# A helical minibinder against a bacterial oxidase domain

The target is a bacterial protein containing a pyridoxamine 5'-phosphate oxidase N-terminal domain. The site spans strands and neighboring helices and loops, and the binder is a 93-residue chain with three helices.

Target sequence: MDENIGQKIRALVREQFTCVLATASENRPHCSLMAYATNSSCDEIYLMTLTESRKYKNMCENPAVSLLIDTRRDRLKSDYAGTMALTVSGRFDKIIDDAEKERIRKELSRKHPGLKDFFLNPKLEPVKIIIESYLLLEGPVRAHYKTISEL

Starting binder: GDDDDAEDAAFSLAAAAANKLLRRAEYVLEHDPNDPEKLRKLMKAIAPVYDQLLILLDFAIEMGNSARAARHRGYMAALREAYDRLLEAYRSN

Folding the sequences together gives this model.
């Protein structure tokens, strides 16, 4: 029952490749399409961002973030009831340790092999998001909220 | 510079993959439009290449490189058109 929802959330996070990242500063929101990866426990999200970008500056000023991961790309499912959307609430945790930055870059490159060489660009910075909660929507009416401790 | 080389390499890889998929889609739509497994396989293969081009498009826009952005949009439009035609054929089965 609740264990089944946690398994769906982890599967969705592991299986999808892109997300919409929402950041904000001074009450001004910003959305970006991002390639992402996760760790084995699905309690962190990894991104690669330009240090001169609005999203990176926003996260430095306000670490609260939200992410949307969904299955809308699977257009083979004509039935909206079979779509899933996952809202992730979390916070930016600036990485200080160079070994951790390298591990995250490798995780992103493994999940996105076509972007491997691009991720070596020195203008890019690895970003870690500590996940706080998930909200899973299944079709138009079913909603499931889970904190990271309940997963 | 080195930054331009890395972005050009990632685009060239995505473009080569896109061209291969576009040729395959034309072939399947012409010769095997009633084979739902071939159609489904191609649609699944197009999605990650489209996503890669879209991610690189976003970076090109952030870097102010309008010529690179236009190249990405061209391939994305072609892949979207091919995907829509494959999907229409798939739904017709």
């Amino acid at each position: 029952m609740d264990e089944n929802i946690g398994q769906k959330i982890r599967a969705l996070v592991r299986e999808q490749f892109t997300c919409v990242l929402a950041t904000a500063s001074e009450n001004r929101p910003h959305c970006s399409l991002m390639a992402y990866a996760t760790n084995s426990s699905c309690d962190e999200i990894y991104l690669m961002t330009l240090t001169e970008s609005r999203k990176y500056k926003n996260m430095c000023e306000n670490p609260a973030v939200s992410l949307l991961i969904d299955t809308r790309r699977d257009r083979l499912k004509s039935d909206y009831a079979g779509t899933m959307a996952l809202t992730v609430s979390g916070r930016f945790d600036k990485i200080i340790d160079d070994a951790e930055k390298e591990r995250i870059r490798k995780e992103l490159s493994r999940k996105h092999p076509g972007l491997k060489d691009f991720f070596l660009n020195p203008k890019l910075e690895p970003v870690k998001i500590i996940i706080e909660s998930y909200l899973l929507l299944e079709g138009p009416v079913r909603a499931h909220y889970k904190t990271i401790s309940e997963l | 510079g080195d930054d331009d080389d890395a972005e050009d390499a990632a685009f060239s890889l995505a473009a080569a993959a896109a061209n291969k998929l576009l040729r395959r889609a034309e072939y399947v739509l012409e010769h095997d439009p009633n084979d739902p497994e071939k159609l489904r396989k191609l649609m699944k293969a197009i999605a990650p290449v489209y996503d890669q081009l879209l991610i690189l498009l976003d970076f090109a826009i952030e870097m102010g490189n309008s010529a690179r952005a236009a190249r990405h949009r061209g391939y994305m439009a072609a892949l979207r058109e091919a995907y829509d035609r494959l999907l229409e054929a798939y739904r017709s089965n």

All structures and effects on binding are computed, not measured. Each design mutates the template, the best binder so far, and is compared with it. Mutated residues are always the binder's, and the residues they contact are the target's.

## Helix 2 across the strands

Design 1 combines A6M, D51F, I55L and E62K. Ala6 grazes Asp117 and Phe118, Ile55 rests on Leu33, Met34 and Ala35, and Asp51 and Glu62 form salt bridges with Arg73 and Lys55. According to the structural model, binding decreases sharply. No reliable complex emerges, so the cause is uncertain, though both acidic partners of those positive target residues are gone.

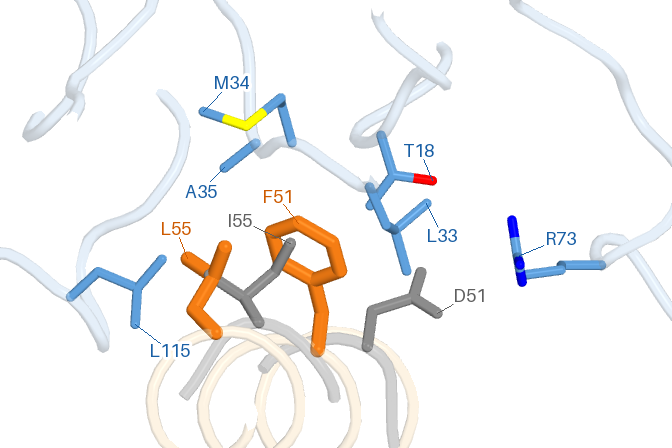
I55L and D51F near target Leu33, Met34, Ala35 and Arg73, with old side chains gray, new ones orange and target residues blue. Only one of the repeated predictions is pictured each time, with dashes for its possible hydrogen bonds; a bond that most other predictions lack is treated as absent in the text.

Design 2 carries I55P, L56K, Y83F and R91D. Ile55 covers the strands, Leu56 meets Leu115 and Phe118, and Tyr83 and Arg91 contact Arg75. The predicted affinity trails the template's by far. The binder's placement is again unresolved. A mid-helix proline and a charge facing nonpolar residues are both plausible causes.

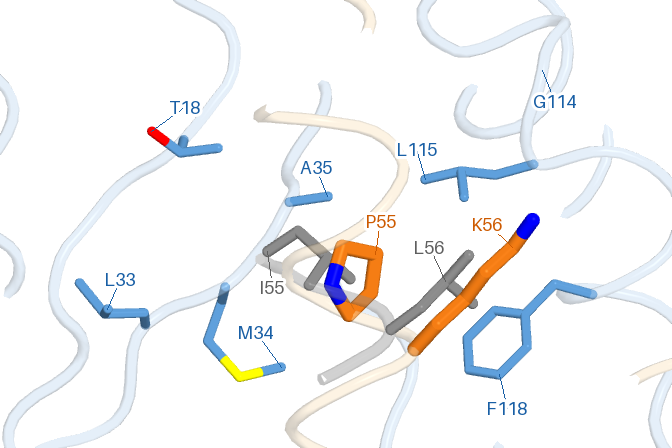
I55P and L56K near target Leu33, Met34, Leu115 and Phe118.

## Helix 1 and the flanks of helix 2

Design 3 introduces D3A and P48R. Asp3 lies against Asn121 and Pro122 and pairs with Lys123, while Pro48 has no lasting contact. Predicted binding is improved, and both mutations enter the template. Ala3 hydrogen-bonds to Asn121 through its backbone, and Arg48 reaches Phe17 and the Lys111 backbone. Removing proline may also steady helix 2.

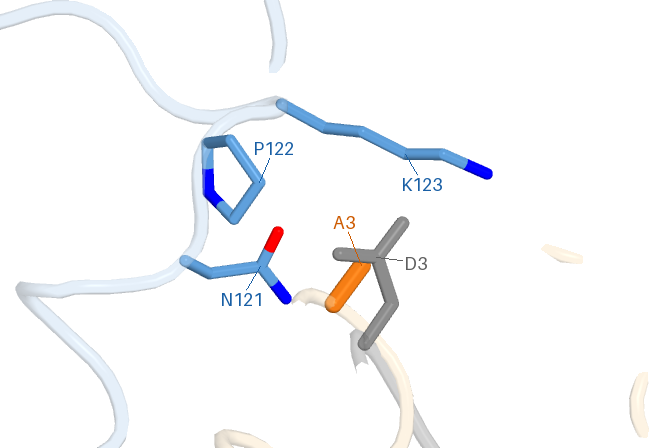
D3A beside target Asn121, Pro122 and Lys123.

Design 4 makes D2E and E62L. Asp2 touches Pro122, and Glu62 touches Leu50 while pairing with Lys55. Computed affinity roughly holds, and the template stays. Glu2 and Leu62 keep the packing, so the lost salt bridge appears dispensable here.

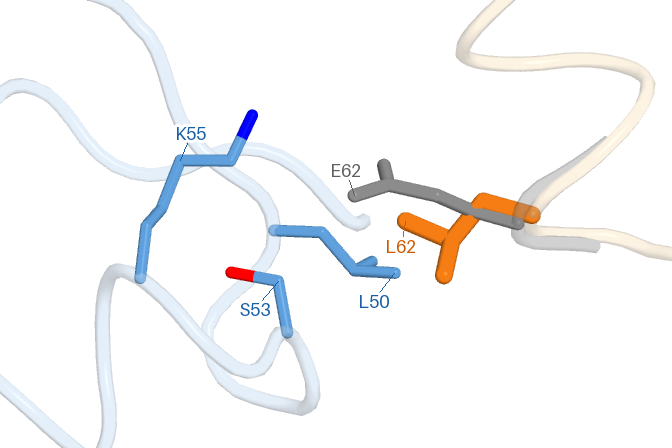
E62L near target Leu50, Ser53 and Lys55.

In design 5, A10L, L13F and R40A replace residues resting on Phe118, Gly114 and Leu76, respectively. They likely make a much looser binder. Leu10 still meets Phe118, but Phe13 and Ala40 only graze their partners, and the binder's Ala3 and Ala6 lose contacts. Extra bulk may displace helix 1.

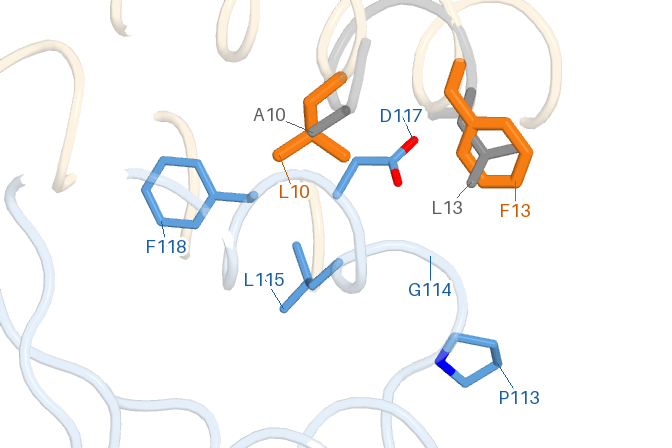
A10L and L13F near target Gly114 and Phe118.

Design 6 brings A6L, A14Y and Q52Y. Ala6 touches Asn121, Ala14 has no regular partner, and Gln52 lies on Gly114 and Leu115. In the structural model, binding increases, and all three are carried forward. Leu6 adds Asp117 and Leu120, Tyr14 covers Gly114, and Tyr52 packs against Leu115 and hydrogen-bonds to His112. Together, the larger side chains probably fill open space along this target segment.

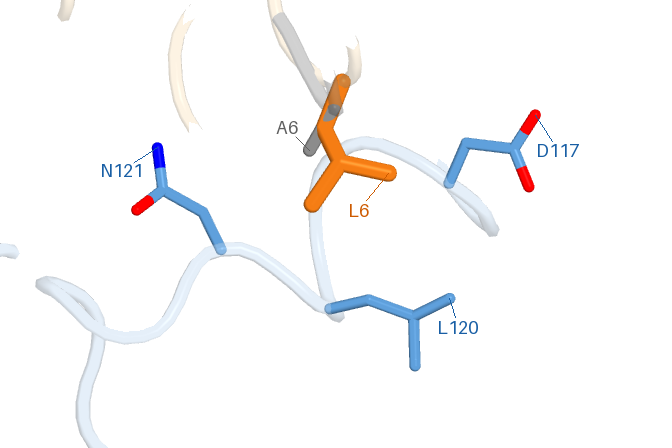
A6L against target Asp117, Leu120 and Asn121.

Design 7 pairs A10Q with M63N. Ala10 brushes Gly114 and Phe118, and Met63 rests on Leu50 and Phe118. The expected affinity falls far short of the template's. Gln10 hydrogen-bonds to the Gly114 and Phe118 backbones, and Asn63 to Lys123. These bonds may not repay crowding at position 10 or the loss of methionine's nonpolar packing.

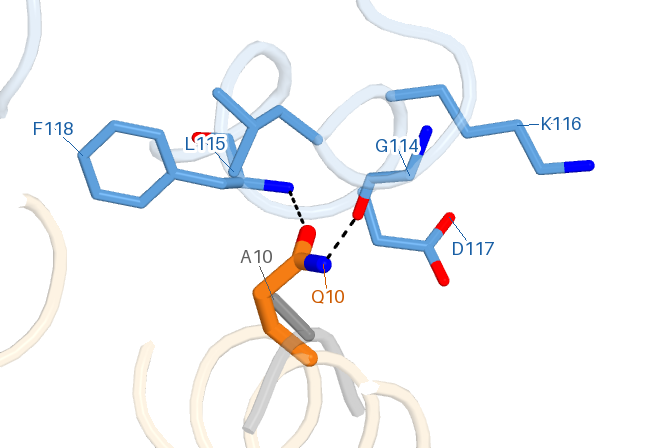
A10Q near target Gly114, Leu115 and Phe118.

Design 8 tries A3N and L56F. Ala3 grazes Asn121, and Leu56 sits against Leu115 and Phe118. Modelled binding is severely impaired. Asn3 gains packing from Asn121 to Lys123 and Phe56 keeps leucine's partners, but the binder's Glu7 loses its hydrogen bond to Asn121. The ring may be too large for this spot.

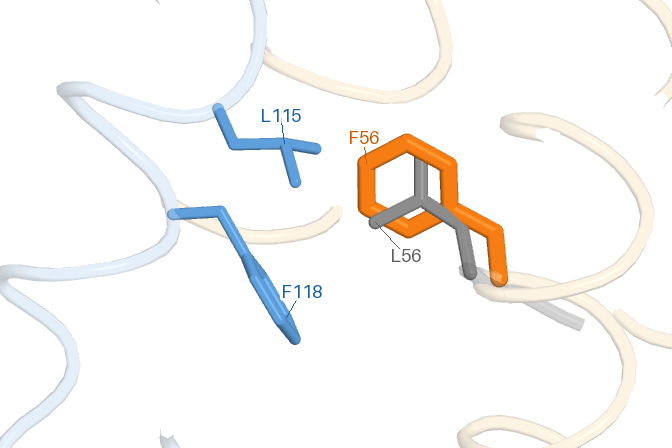
L56F against target Leu115 and Phe118.

## The edge of the interface and the middle of helix 2

Design 9 makes R40Q and Y83V. Arg40 just reaches Lys77, and Tyr83 has no persistent contact. Predicted affinity holds about level, and neither is kept. Gln40 settles on Leu76 and Val83 stays clear, suggesting that both positions are peripheral.

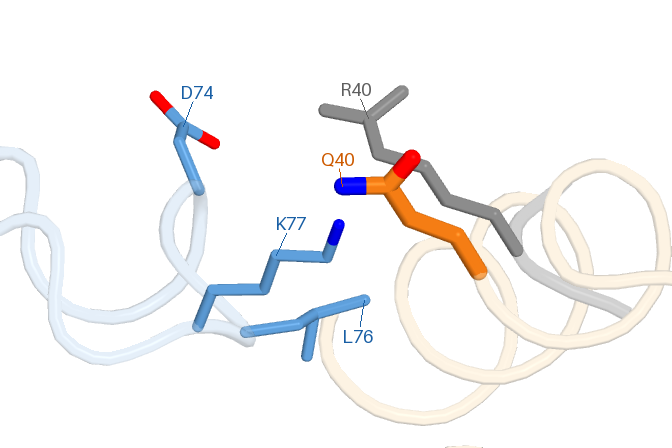
R40Q near target Asp74, Leu76 and Lys77.

Design 10 combines D51N and L54I. Asp51 pairs with Arg73, and Leu54 rests on Leu33. The result is likely a far looser binder. Ile54 keeps its partner, whereas Asn51 only skims Leu33 and Arg73. The missing salt bridge may matter, as may isoleucine's poorer fit to a helix, but the two cannot be separated.

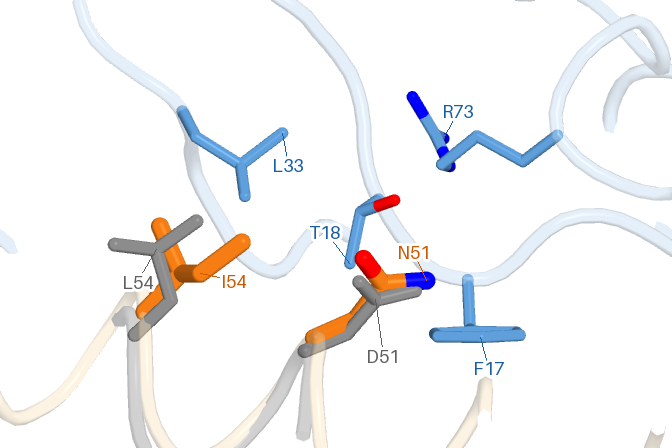
D51N and L54I near target Leu33 and Arg73.

Design 11 carries L13Y, A47G, L54R and F59Y. Leu13 touches Gly114, Ala47 has no steady partner, Leu54 touches Leu33, and Phe59 lies among Thr49, Leu50, Phe118 and Leu124. According to the model, binding increases, and all four join the template. Tyr13 and Arg54 retain their partners, and Gly47 grazes Arg73. Tyr59 keeps Phe118 and Leu124 and hydrogen-bonds to the Met48 backbone. No single mutation can be credited.

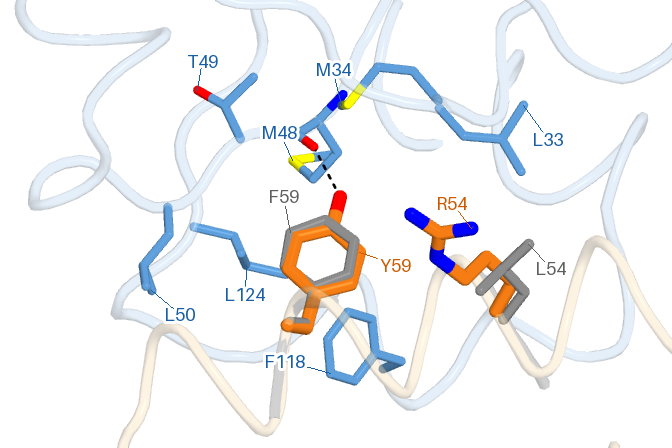
F59Y and L54R near target Leu33, Met48, Phe118 and Leu124.

## Around target Leu50 and Phe118

Design 12 makes A3L, L56F and E62Q. Ala3 skims Asn121, Leu56 meets Leu115 and Phe118, and Glu62 contacts Leu50 and Lys55. The computed affinity lies far below the template's. Leu3 packs from Asn121 to Lys123, Gln62 loses the salt bridge, and Phe56 keeps the same partners. As in design 8, the binder's Glu7 loses its bond to Asn121, implicating bulk at position 56 or 3.

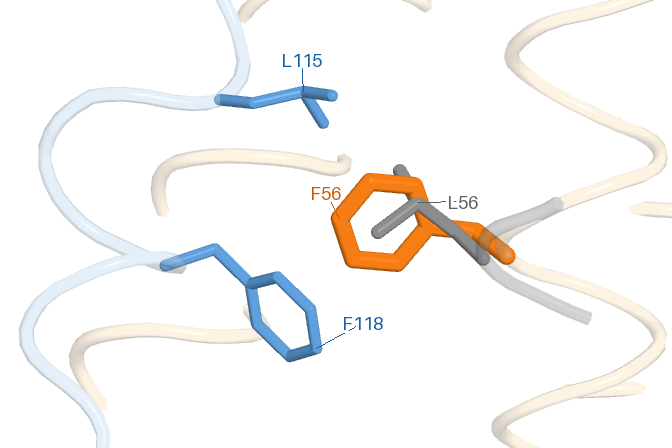
L56F beside target Leu115 and Phe118.

Design 13 pairs A10P with Y59F. Both old residues touch Phe118, and Tyr59 also contacts Leu124 and the Met48 backbone. Predicted binding is essentially preserved, with no change of template. Pro10 stays on Phe118, and Phe59 trades the hydrogen bond for packing on Leu50. The ring probably matters more than its hydroxyl.

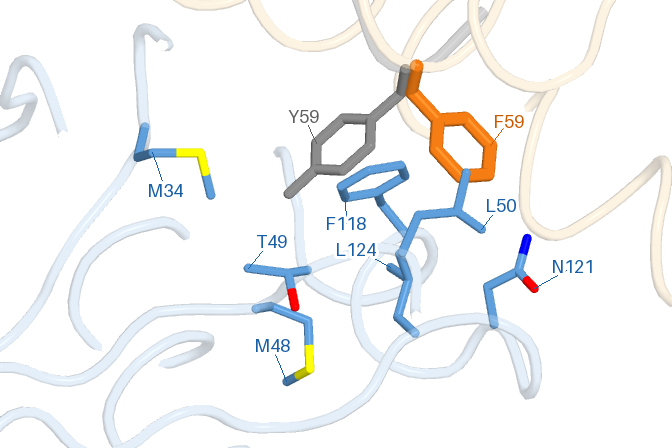
Y59F near target Met48, Leu50, Phe118 and Leu124.

Design 14 combines D51N and I55M. Asp51 contacts Leu33 and Arg73, and Ile55 covers Thr18, Leu33, Met34 and Ala35. Modelled affinity holds about steady, and neither is adopted. Asn51 hydrogen-bonds to Thr18, while Met55 spans Met34, Ala35 and Leu115. These contacts may offset the lost salt bridge, so D51N alone need not explain design 10.

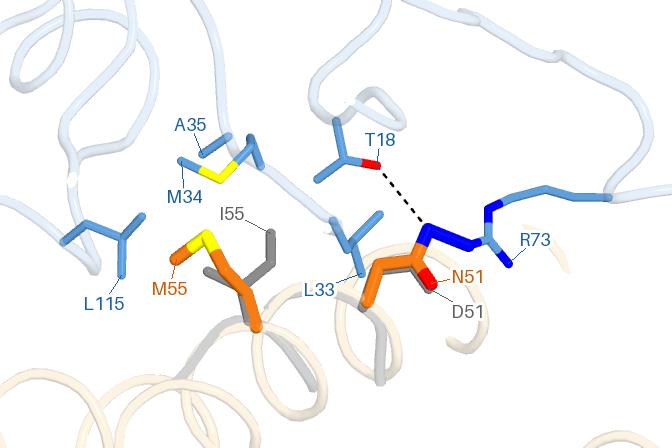
I55M and D51N near target Thr18, Met34, Ala35, Arg73 and Leu115.

## Around target Gly114 and Leu115

Design 15 introduces Y14W, R40N, Y52A and E62I. Tyr14 covers Gly114 and Leu115, Arg40 brushes Leu76, Tyr52 engages His112 and Leu115, and Glu62 contacts Leu50 and Lys55. These mutations likely make a looser binder. Trp14 hydrogen-bonds to the Gly114 backbone, and Asn40 to Asp74 and the adjoining backbone. Ile62 keeps only Leu50, and Ala52 has no stable contact. Losing the Tyr52 ring may outweigh the new bonds.

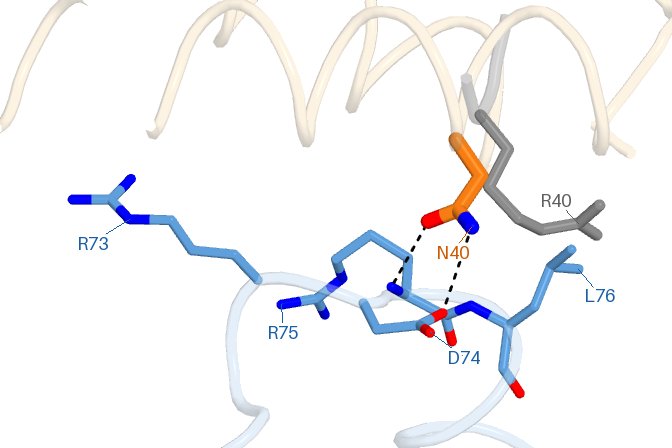
R40N near target Asp74, Arg75 and Leu76.

Design 16 makes R48Y, I55W and E62Q. Arg48 rests on Phe17, Ile55 on the strands, and Glu62 on Leu50, paired with Lys55. The structural model shows binding greatly decreased. Tyr48 adds Arg73, Gln62 drops the salt bridge, and Trp55 leaves the strands for Leu115, Phe118 and Phe119. Tryptophan probably cannot fit where isoleucine sits.

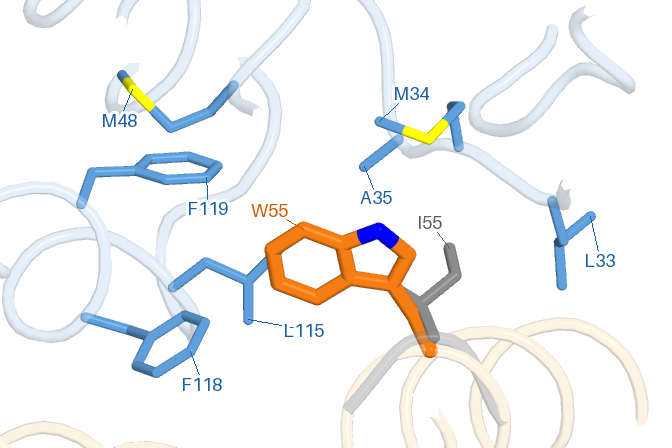
I55W among target Leu33, Met34, Leu115, Phe118 and Phe119.

Design 17 pairs E7D with A10S. Both old residues touch Phe118, and Glu7 hydrogen-bonds to Asn121. The predicted affinity exceeds the template's, and both are kept. Asp7 preserves those contacts with a shorter side chain, and Ser10 adds hydrogen bonds to the Gly114 and Phe118 backbones. Glutamine reached the same backbones in design 7, so serine may succeed by doing so with little bulk.

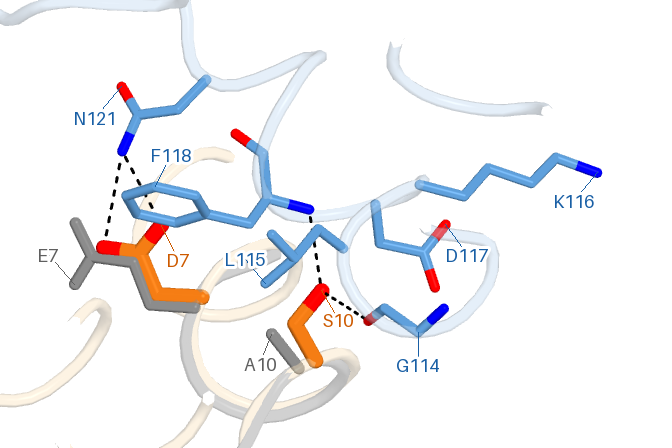
A10S and E7D near target Gly114, Phe118 and Asn121.

Design 18 combines Y13A and Y14W. Both tyrosines cover Gly114, and Tyr14 also touches Leu115. Computed binding is strongly impaired. Ala13 loses contact, Trp14 bonds to the Gly114 backbone but leaves Leu115, and the binder's Ser10 loses its bond to Phe118. Glycine leaves the target backbone exposed, and the paired tyrosines may cover it better.

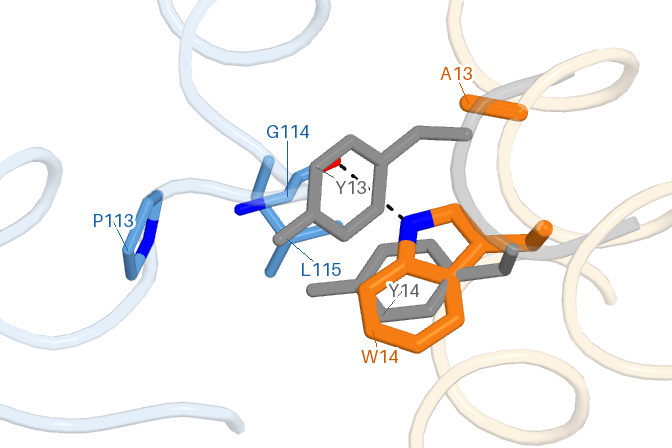
Y14W and Y13A near target Pro113, Gly114 and Leu115.

## The whole interface

Design 17 is the best overall, with a confidently modelled interface and predicted binding far better than the starting binder's.

Final binder: GDADDLDDASFSYYAAAANKLLRRAEYVLEHDPNDPEKLRKLMKAIGRVYDYLRILLDYAIEMGNSARAARHRGYMAALREAYDRLLEAYRSN

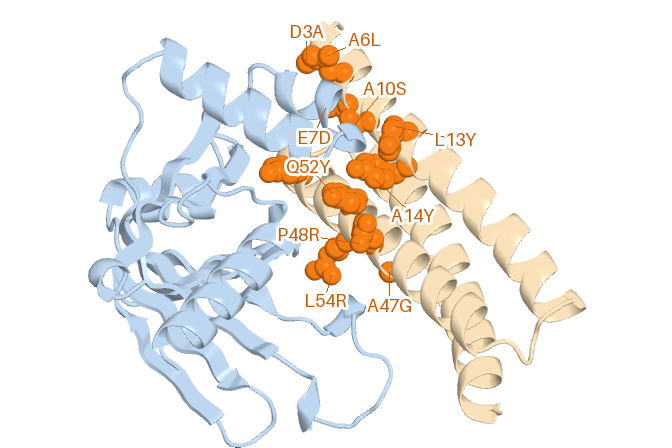
The final complex, with the target pale blue, the binder pale orange and side chains that differ from the start as orange spheres.

The predictions favor a nonpolar center on binder helix 2: isoleucine or methionine at 55 over target Met34 and Ala35, leucine at 56 against Leu115 and Phe118, and tyrosine or phenylalanine at 59 against Phe118 and Leu124. Beside these, binder Tyr52 engages target His112, Arg48 rests on Phe17, and Met63 covers Leu50. Acids at 51 and 62 complement target Arg73 and Lys55, though each can be replaced in some settings.

On helix 1, they favor leucine at 6, aspartate at 7 bonding to target Asn121, a small residue at 10, preferably serine, and tyrosines at 13 and 14 over target Gly114.

The changes to avoid, inferred from combined mutations, are bulky rings at 55 or 56, proline at 55, a charge at 56, long side chains at 10, and alanine in place of Tyr13 or Tyr52. Added hydrogen bonds do not reliably improve predicted binding when packing is lost elsewhere.